The target is a bacterial BFN domain-containing protein, possibly a single domain of a longer chain. Its binding site comprises a β-strand, a largely nonpolar helical face and the loop that follows that helix. The binder is a 69-residue miniprotein that meets these with an N-terminal loop and two helices. All structures and binding effects described here are predictions, with no measurement behind them.

Target sequence: MRVEMQIATITLDPDSKTPILVLKSIIGDRTLPIWVGLPEAASIISALQDVTFERPMTHDLFCTFIDQVKKELTRIEVCDLKGNTFYARIFFKDENTEFSLDARPSDAIALAVRLKARIYAAEHVLNMSETEVKTPEGEIEDDSEEGKKWAEYLAGLSPDDFGKYKV

Starting binder: QNNNDIPIDPDVLALVAKYLKPEAEAAAGTPDGADARDYYRQFLKMAIRFLKDRDPKLAKRLRKELAKV

A model of the two together, with the target as the first chain:
């Protein structure tokens, strides 16, 4: 079962300094926070604010390609959460057939905003996200929750764990 | 829902601008760099417009940055 979503806000995770794209259900006040990288946040924000550039950026170019090949992007769905990683699918229609592509949620949403396609999340993803830590997508600096966990783990190791040259 | 009205945290806009700046600076004076500078310039213009009534101090800082581009 899937739930129709809309972008509610783009905010900052104060701990990781990572943008959070907050989705909210159209009905039922369900939320889904998605950590995204700065380049992806820039693309989504530019689309939301109708910014135009002299040259097409990658998401703009892909939208142009979709139009040129006469496909319709019908919807996107945040369809799974595995190992703190969100998965999405982008659905296309071609004559009497429908097909889909695997994508990062940030890329799928960037396209959906540009093409005014509907955004969905699977019910089980909404349920799981209420209790889990997410891996940020497209992170350039290691400010993610996962990077902090690894830094804490490594800080707990003694110098002898890294070999004899230090001891 | 009007996409232009979606709340965007001013700190996200500041972080994106900080991210885009080194790319525009590194590309200065090269033929391929014009795209990176245009991207940075257009993002700054949008962020200033968005922030002028929401976070005037940040808008003023970004306006100073835009003047350097």
């Amino acid at each position: 079962m899937r739930v129709e979503m809309q972008i509610a806000t783009i905010t900052l995770d104060p701990d990781s300094k990572t943008p959070i794209l907050v989705l909210k259900s159209i009905i039922g006040d369900r939320t889904l926070p998605i950590w995204v990288g700065l380049p992806e946040a820039a693309s989504i924000i530019s689309a939301l604010q109708d910014v135009t550039f002299e040259r097409p950026m990658t998401h703009d170019l892909f939208c142009t390609f979709i139009d040129q090949v006469k496909k319709e992007l019908t919807r996107i769905e945040v369809c799974d959460l595995k190992g703190n990683t969100f998965y999405a699918r982008i659905f296309f229609k071609d004559e009497n057939t429908e097909f889909s592509l695997d994508a990062r949620p940030s890329d799928a949403i960037a396209l959906a905003v540009r093409l005014k396609a509907r955004i969905y999340a699977a019910e089980h993803v909404l349920n799981m996200s209420e209790t889990e830590v997410k891996t940020p997508e497209g992170e350039i600096e290691d400010d993610s929750e996962e990077g902090k966990k690894w830094a804490e783990y490594l800080a707990g190791l003694s110098p002898d764990d890294f070999g004899k040259y230090k001891v | 829902q009007n996409n232009n009205d979606i709340p965007i945290d001013p700190d996200v806009l500041a972080l994106v601008a900080k991210y885009l700046k080194p790319e525009a600076e590194a590309a200065a004076g090269t033929p391929d760099g014009a795209d990176a500078r245009d991207y940075y310039r257009q993002f700054l213009k949008m962020a200033i417009r968005f922030l002028k009534d929401r976070d005037p101090k940040l808008a003023k800082r970004l306006r100073k940055e835009l003047a350097k581009v």

Each variant is compared with the parent sequence, the best design up to that point. Replacements are always in the binder, and target residues are identified as such.

The first variant is N4K + D35P + F50Y. N4 hydrogen-bonds to target L48, Q49 and D50, while D35 rests on target R55 and F50 on target Q49. The model suggests that affinity is higher than before, and all three replacements are carried forward. K4 forms a salt bridge with target D50, P35 stays against target R55, and Y50 only grazes target Q49. The charge pair is one possible contributor, but no replacement is isolated.

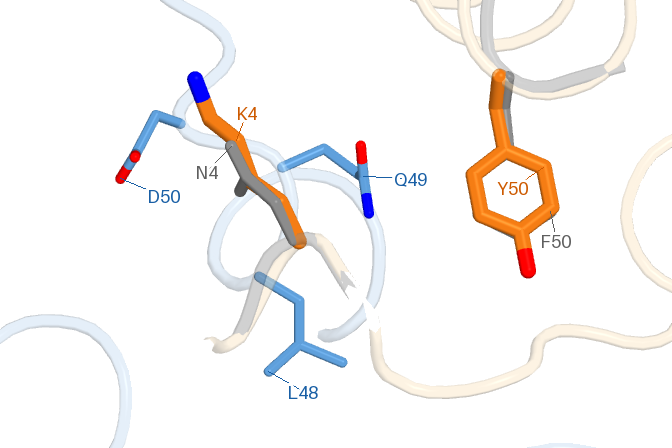
N4K and F50Y beside target L48, Q49 and D50, with old side chains gray, new ones orange and target residues blue. Dashes in these pictures mark polar contacts in a single prediction; a bond that most other predictions lack is treated as absent in the text.

P22S + M46F alters a helix 1 proline with no steady target contact and a helix 2 methionine lying on target I45, Q49 and V51. Scoring suggests better binding, and both replacements join the parent sequence. F46 keeps the same partners, and binder Y39 gains a hydrogen bond to the backbone of target P56. A rigid ring may fill this largely nonpolar patch better, although S22 could also help through the binder's fold.

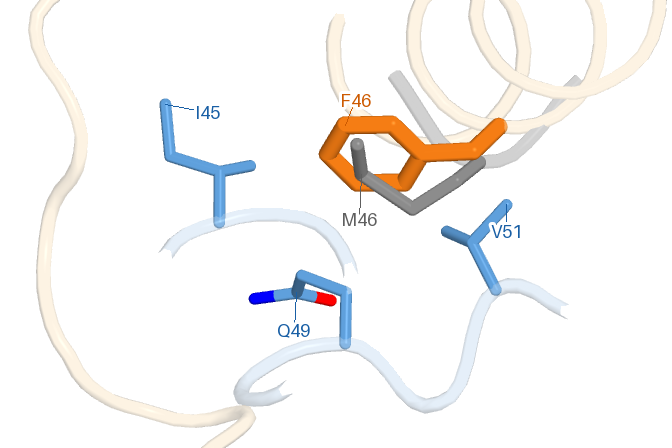
M46F beside target I45, Q49 and V51.

D38P + Q42R changes two helix 2 residues. D38 hydrogen-bonds to the backbone of target E54 despite their like charges, and Q42 lies on target F53. The variant is predicted to underperform the parent sequence. R42 adds hydrogen bonds to target T52, but P38 hardly reaches target E54. Losing the aspartate's bond, or placing proline within a helix, may outweigh the gain.

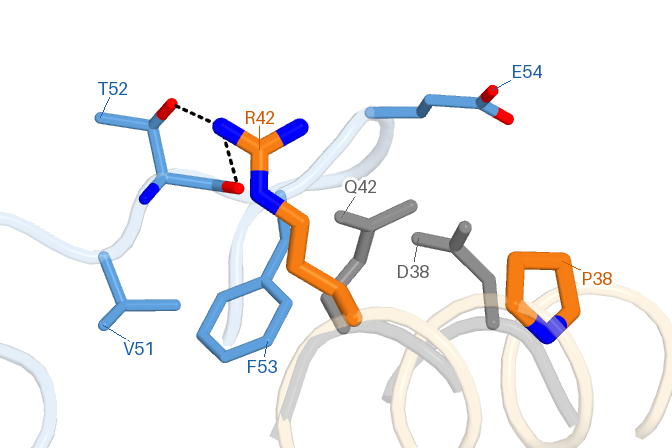
Q42R and D38P beside target V51, T52, F53 and E54.

In D38N + Y39F + Y50H, D38 again starts on target E54 and Y50 near target Q49, while Y39 contacts target F53, M57 and the backbone of R55 and P56. Modelled affinity falls sharply. N38 and H50 make no steady contact, and F39 sits on target S46 and F53 without the backbone bonds. The combined loosening from the target loop is a plausible cause.

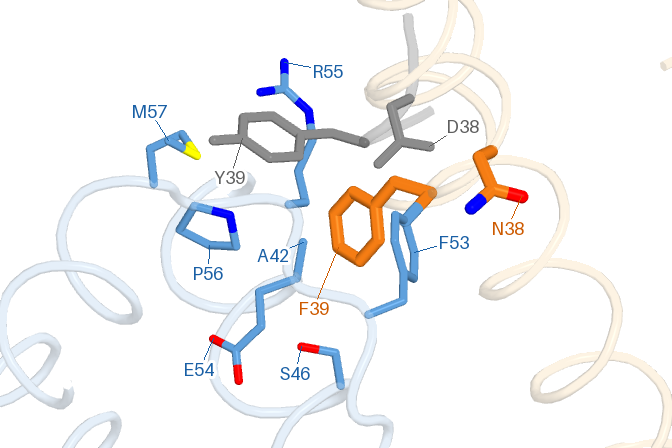
Y39F and D38N beside target A42, S46 and the F53–M57 stretch.

Q42E + Y50F replaces the glutamine on target F53 and the tyrosine skimming target Q49. Scoring suggests essentially unchanged binding, so the parent sequence stands. E42 and F50 rest on those same residues, implying that neither the amide nor the hydroxyl matters much.

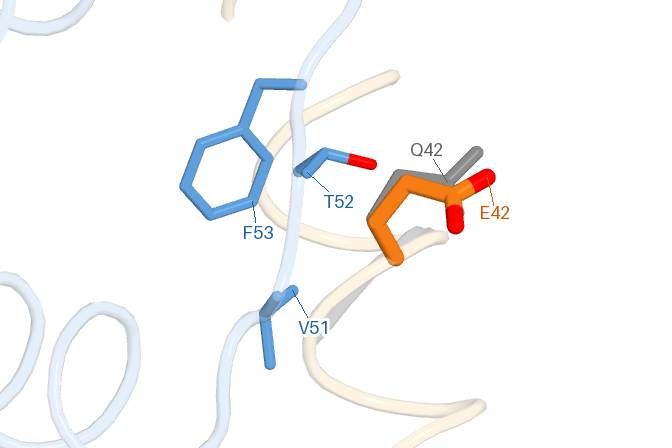
Q42E beside target V51, T52 and F53.

I6M + V16M + F46L exchanges three hydrophobic residues: I6 on target I7 and L48, V16 on target A42, and F46 on target I45, Q49 and V51. The binder is predicted to perform far below the parent sequence. Both methionines reach more target residues, but L46 leaves target I45 and binder V12 loses target P19. Longer side chains may disturb a close fit, and the missing ring may also count.

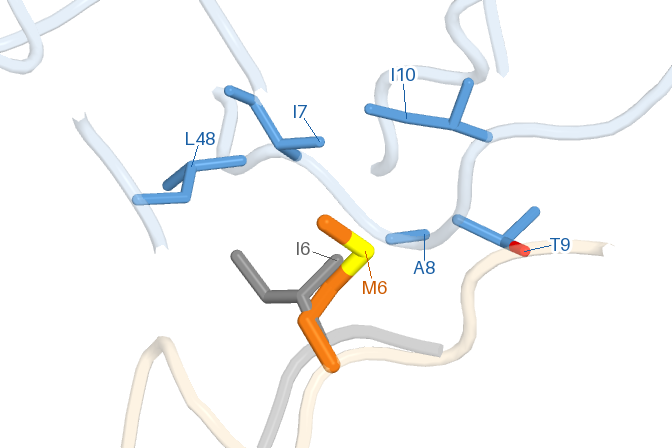
I6M beside target I7, A8, T9, I10 and L48.

In Q1E + V12I + F43T, Q1 only brushes target Q6, V12 nestles among target I10, T11, L12 and P19, and F43 lightly touches target I45, S46, V51 and F53. The model suggests much lower affinity. I12 keeps its partners, whereas E1 and T43 have no steady ones. Crowding at position 12 or lost support from the F43 ring could be responsible.

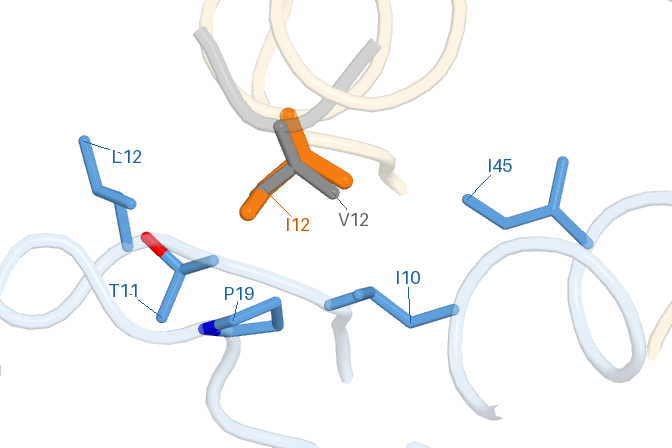
V12I beside target I10, T11, L12, P19 and I45.

N3D + Y19R + D38Y alters residues lying, respectively, on target L48, on target L38 and P39, and on target E54. Scoring suggests far poorer binding. D3 gains a salt bridge with target K116, but R19 brings charge to a nonpolar patch, and Y38 lies on target F53 and E54 without the hydrogen bond. Either of the latter changes could explain the decline.

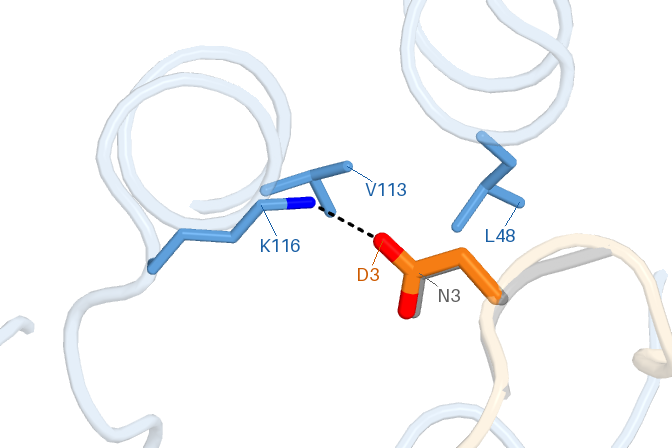
N3D beside target L48, V113 and K116.

D5E + L15M involves an aspartate with no steady target contact and a leucine on target L12. The variant is predicted to perform like the parent sequence, which is retained. E5 remains free, and M15 also reaches target L38, apparently an equivalent hydrophobic fit.

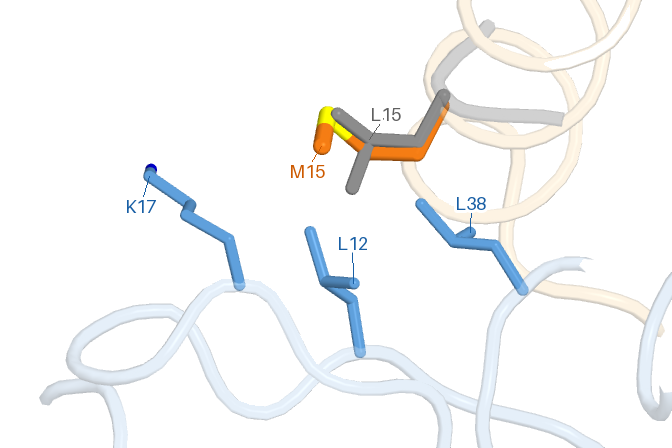
L15M beside target L12, K17 and L38.

K4E + I8V replaces the lysine paired with target D50 and the isoleucine on target I45 and Q49. The model puts affinity lower than before. E4 loses steady contact, and V8 trades target Q49 for target I10. Repulsion from target D50 and the smaller side chain at position 8 are both reasonable explanations.

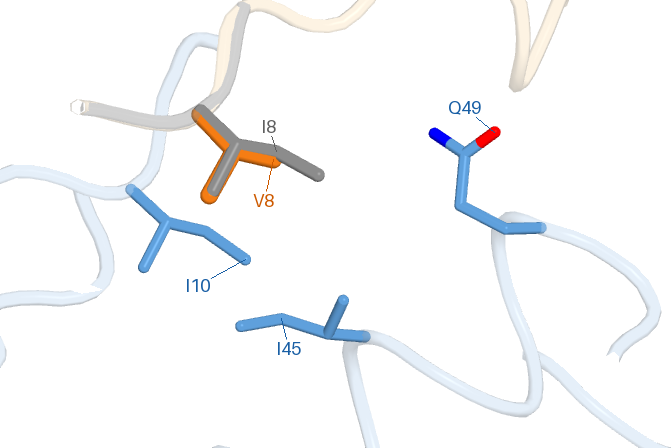
I8V beside target I10, I45 and Q49.

P7T + D9S + Y50L changes the tyrosine near target Q49 and two residues that pair with the backbone of target I10. P7 also contacts target T9, and D9 hydrogen-bonds to target T11 and L12. Scoring suggests poorer binding. The binder shifts: T7 bonds to target A8 and I10, S9 keeps only the hydrogen bond to target I10, and L50 and K4 lose contact. Proline may be needed to hold this loop in register.

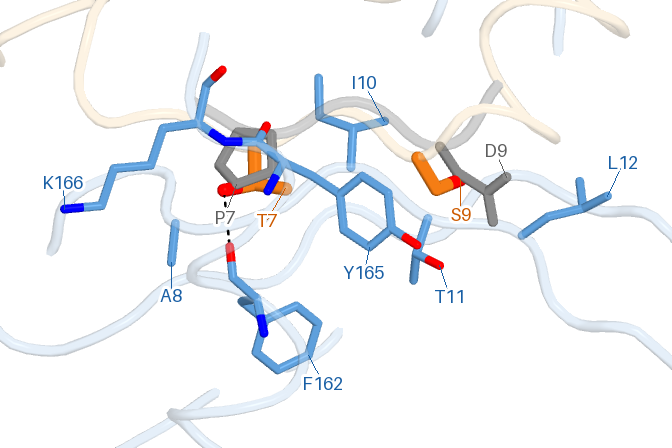
P7T and D9S beside target A8, I10, T11, L12, F162, Y165 and K166.

D5E + Y39K pairs the free aspartate with the tyrosine that engages target F53 and R55 through M57. Predicted performance matches the parent sequence, which stays. K39 still lies along target F53 and M57 without the backbone hydrogen bonds. Those bonds therefore seem dispensable, and their loss is unlikely by itself to explain the earlier variant containing Y39F.

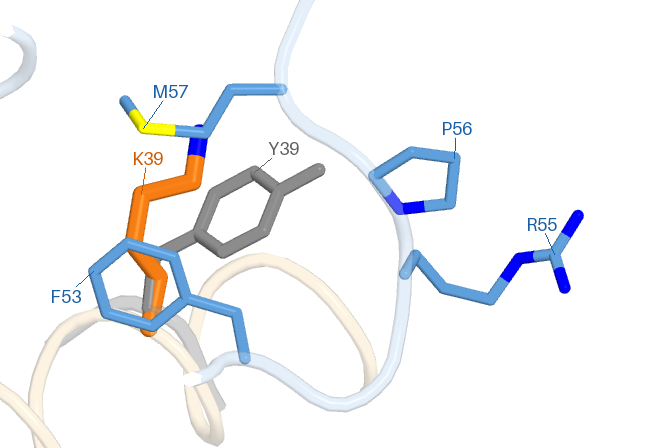
Y39K beside target F53, R55, P56 and M57.

K4A + I6V shortens the lysine on target Q49 and D50 and the isoleucine on target I7 and L48. The model leaves affinity about where it was, and neither replacement is kept. A4 bonds through its backbone to target Q49, while V6 keeps its partners and adds target T9. The salt bridge thus appears optional.

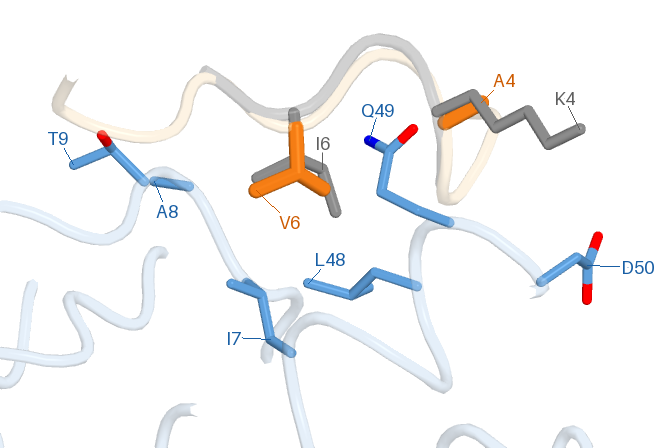
I6V and K4A beside target I7, A8, T9, L48, Q49 and D50.

P7S + V12W replaces the proline on target T9 and I10 and the valine among target I10, T11, L12 and P19. Scoring suggests much poorer binding. W12 extends to target A41 and I45, S7 bonds to target A8 and I10, and the binder shifts, detaching K4. Excess bulk and a looser loop may both contribute.

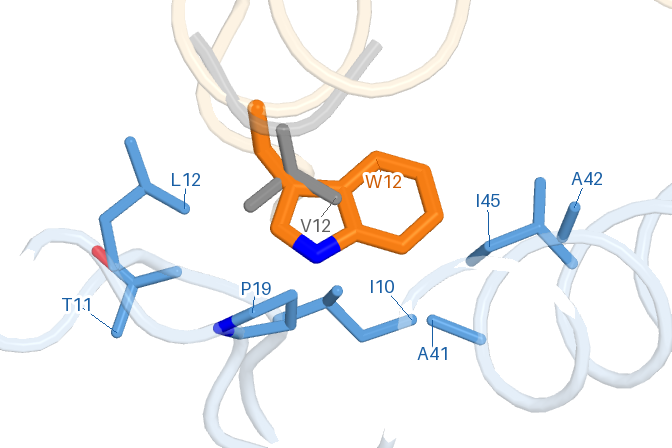
V12W beside target I10, T11, L12, P19, A41, A42 and I45.

I6H + P7F + F43D alters I6 on target I7 and L48, the same proline, and the phenylalanine bordering target I45 and F53. The binder is predicted to fall far short of the parent sequence. H6 keeps its partners, F7 bonds to target A8 and I10, and D43 puts a charge near target I45. The binder shifts, as with every P7 replacement, which supports a structural role for proline.

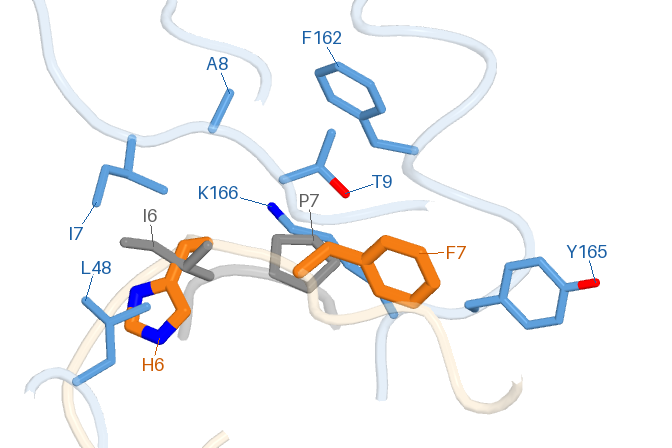
P7F and I6H beside target I7, A8, T9, L48, F162, Y165 and K166.

D9I + Q42E replaces the aspartate bonded to target I10, T11 and L12 and the glutamine on target F53. Modelled affinity is about unchanged, and the parent sequence stands. E42 stays on target F53, while I9 preserves the backbone pairing with target I10 and rests on target T11, G147 and K148. Nonpolar contact can seemingly substitute for the aspartate's hydrogen bonds.

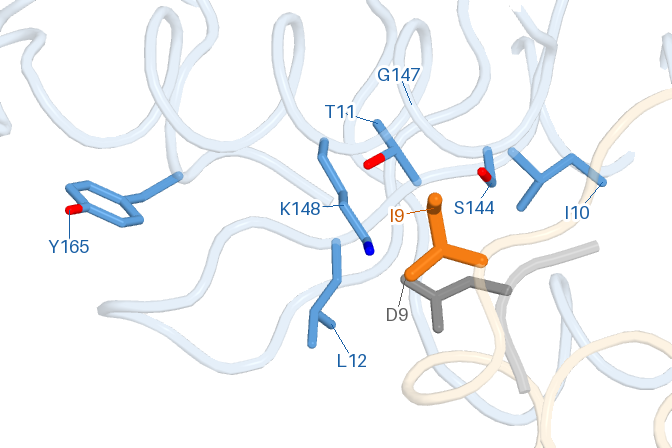
D9I beside target I10, T11, L12, S144, G147, K148 and Y165.

The best design carries N4K + P22S + D35P + M46F + F50Y. It is predicted to bind far better than the starting binder, and its interface is modelled with confidence.

Final binder: QNNKDIPIDPDVLALVAKYLKSEAEAAAGTPDGAPARDYYRQFLKFAIRYLKDRDPKLAKRLRKELAKV

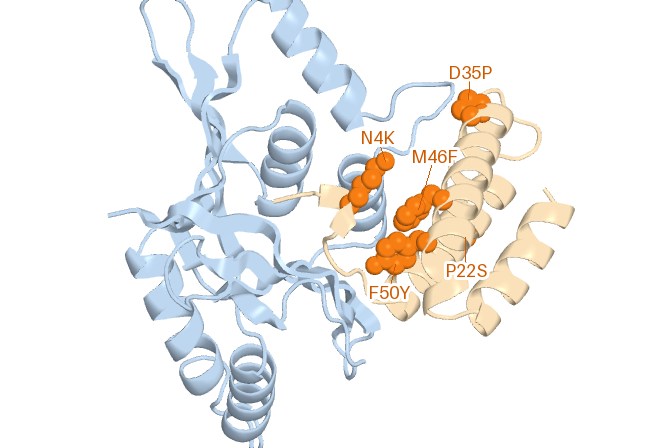
The final complex, with the target pale blue, the binder pale orange and side chains that differ from the start shown as orange spheres.

The predictions favor a binder loop that pairs its backbone with target I10, with proline at position 7 and a branched hydrophobic residue at 6. They favor nonpolar cover for the target's strand and helix: isoleucine at 8, compact valines at 12 and 16, tyrosine at 19 on target L38 and P39, and phenylalanine at 43 and 46 around target I45 and V51. Along the target loop, they favor aspartate at 38 bonding to the backbone of target E54, and a long side chain at 39 across target F53 and M57.

Binder positions 5, 9, 15, 42 and 50 tolerate some change, and position 4 accepts lysine or alanine. The predictions argue against an acid facing target D50, enlarging V12, and replacing P7, D38 or F43, although each was tried only alongside other replacements. Additional contacts alone do not ensure better predicted binding.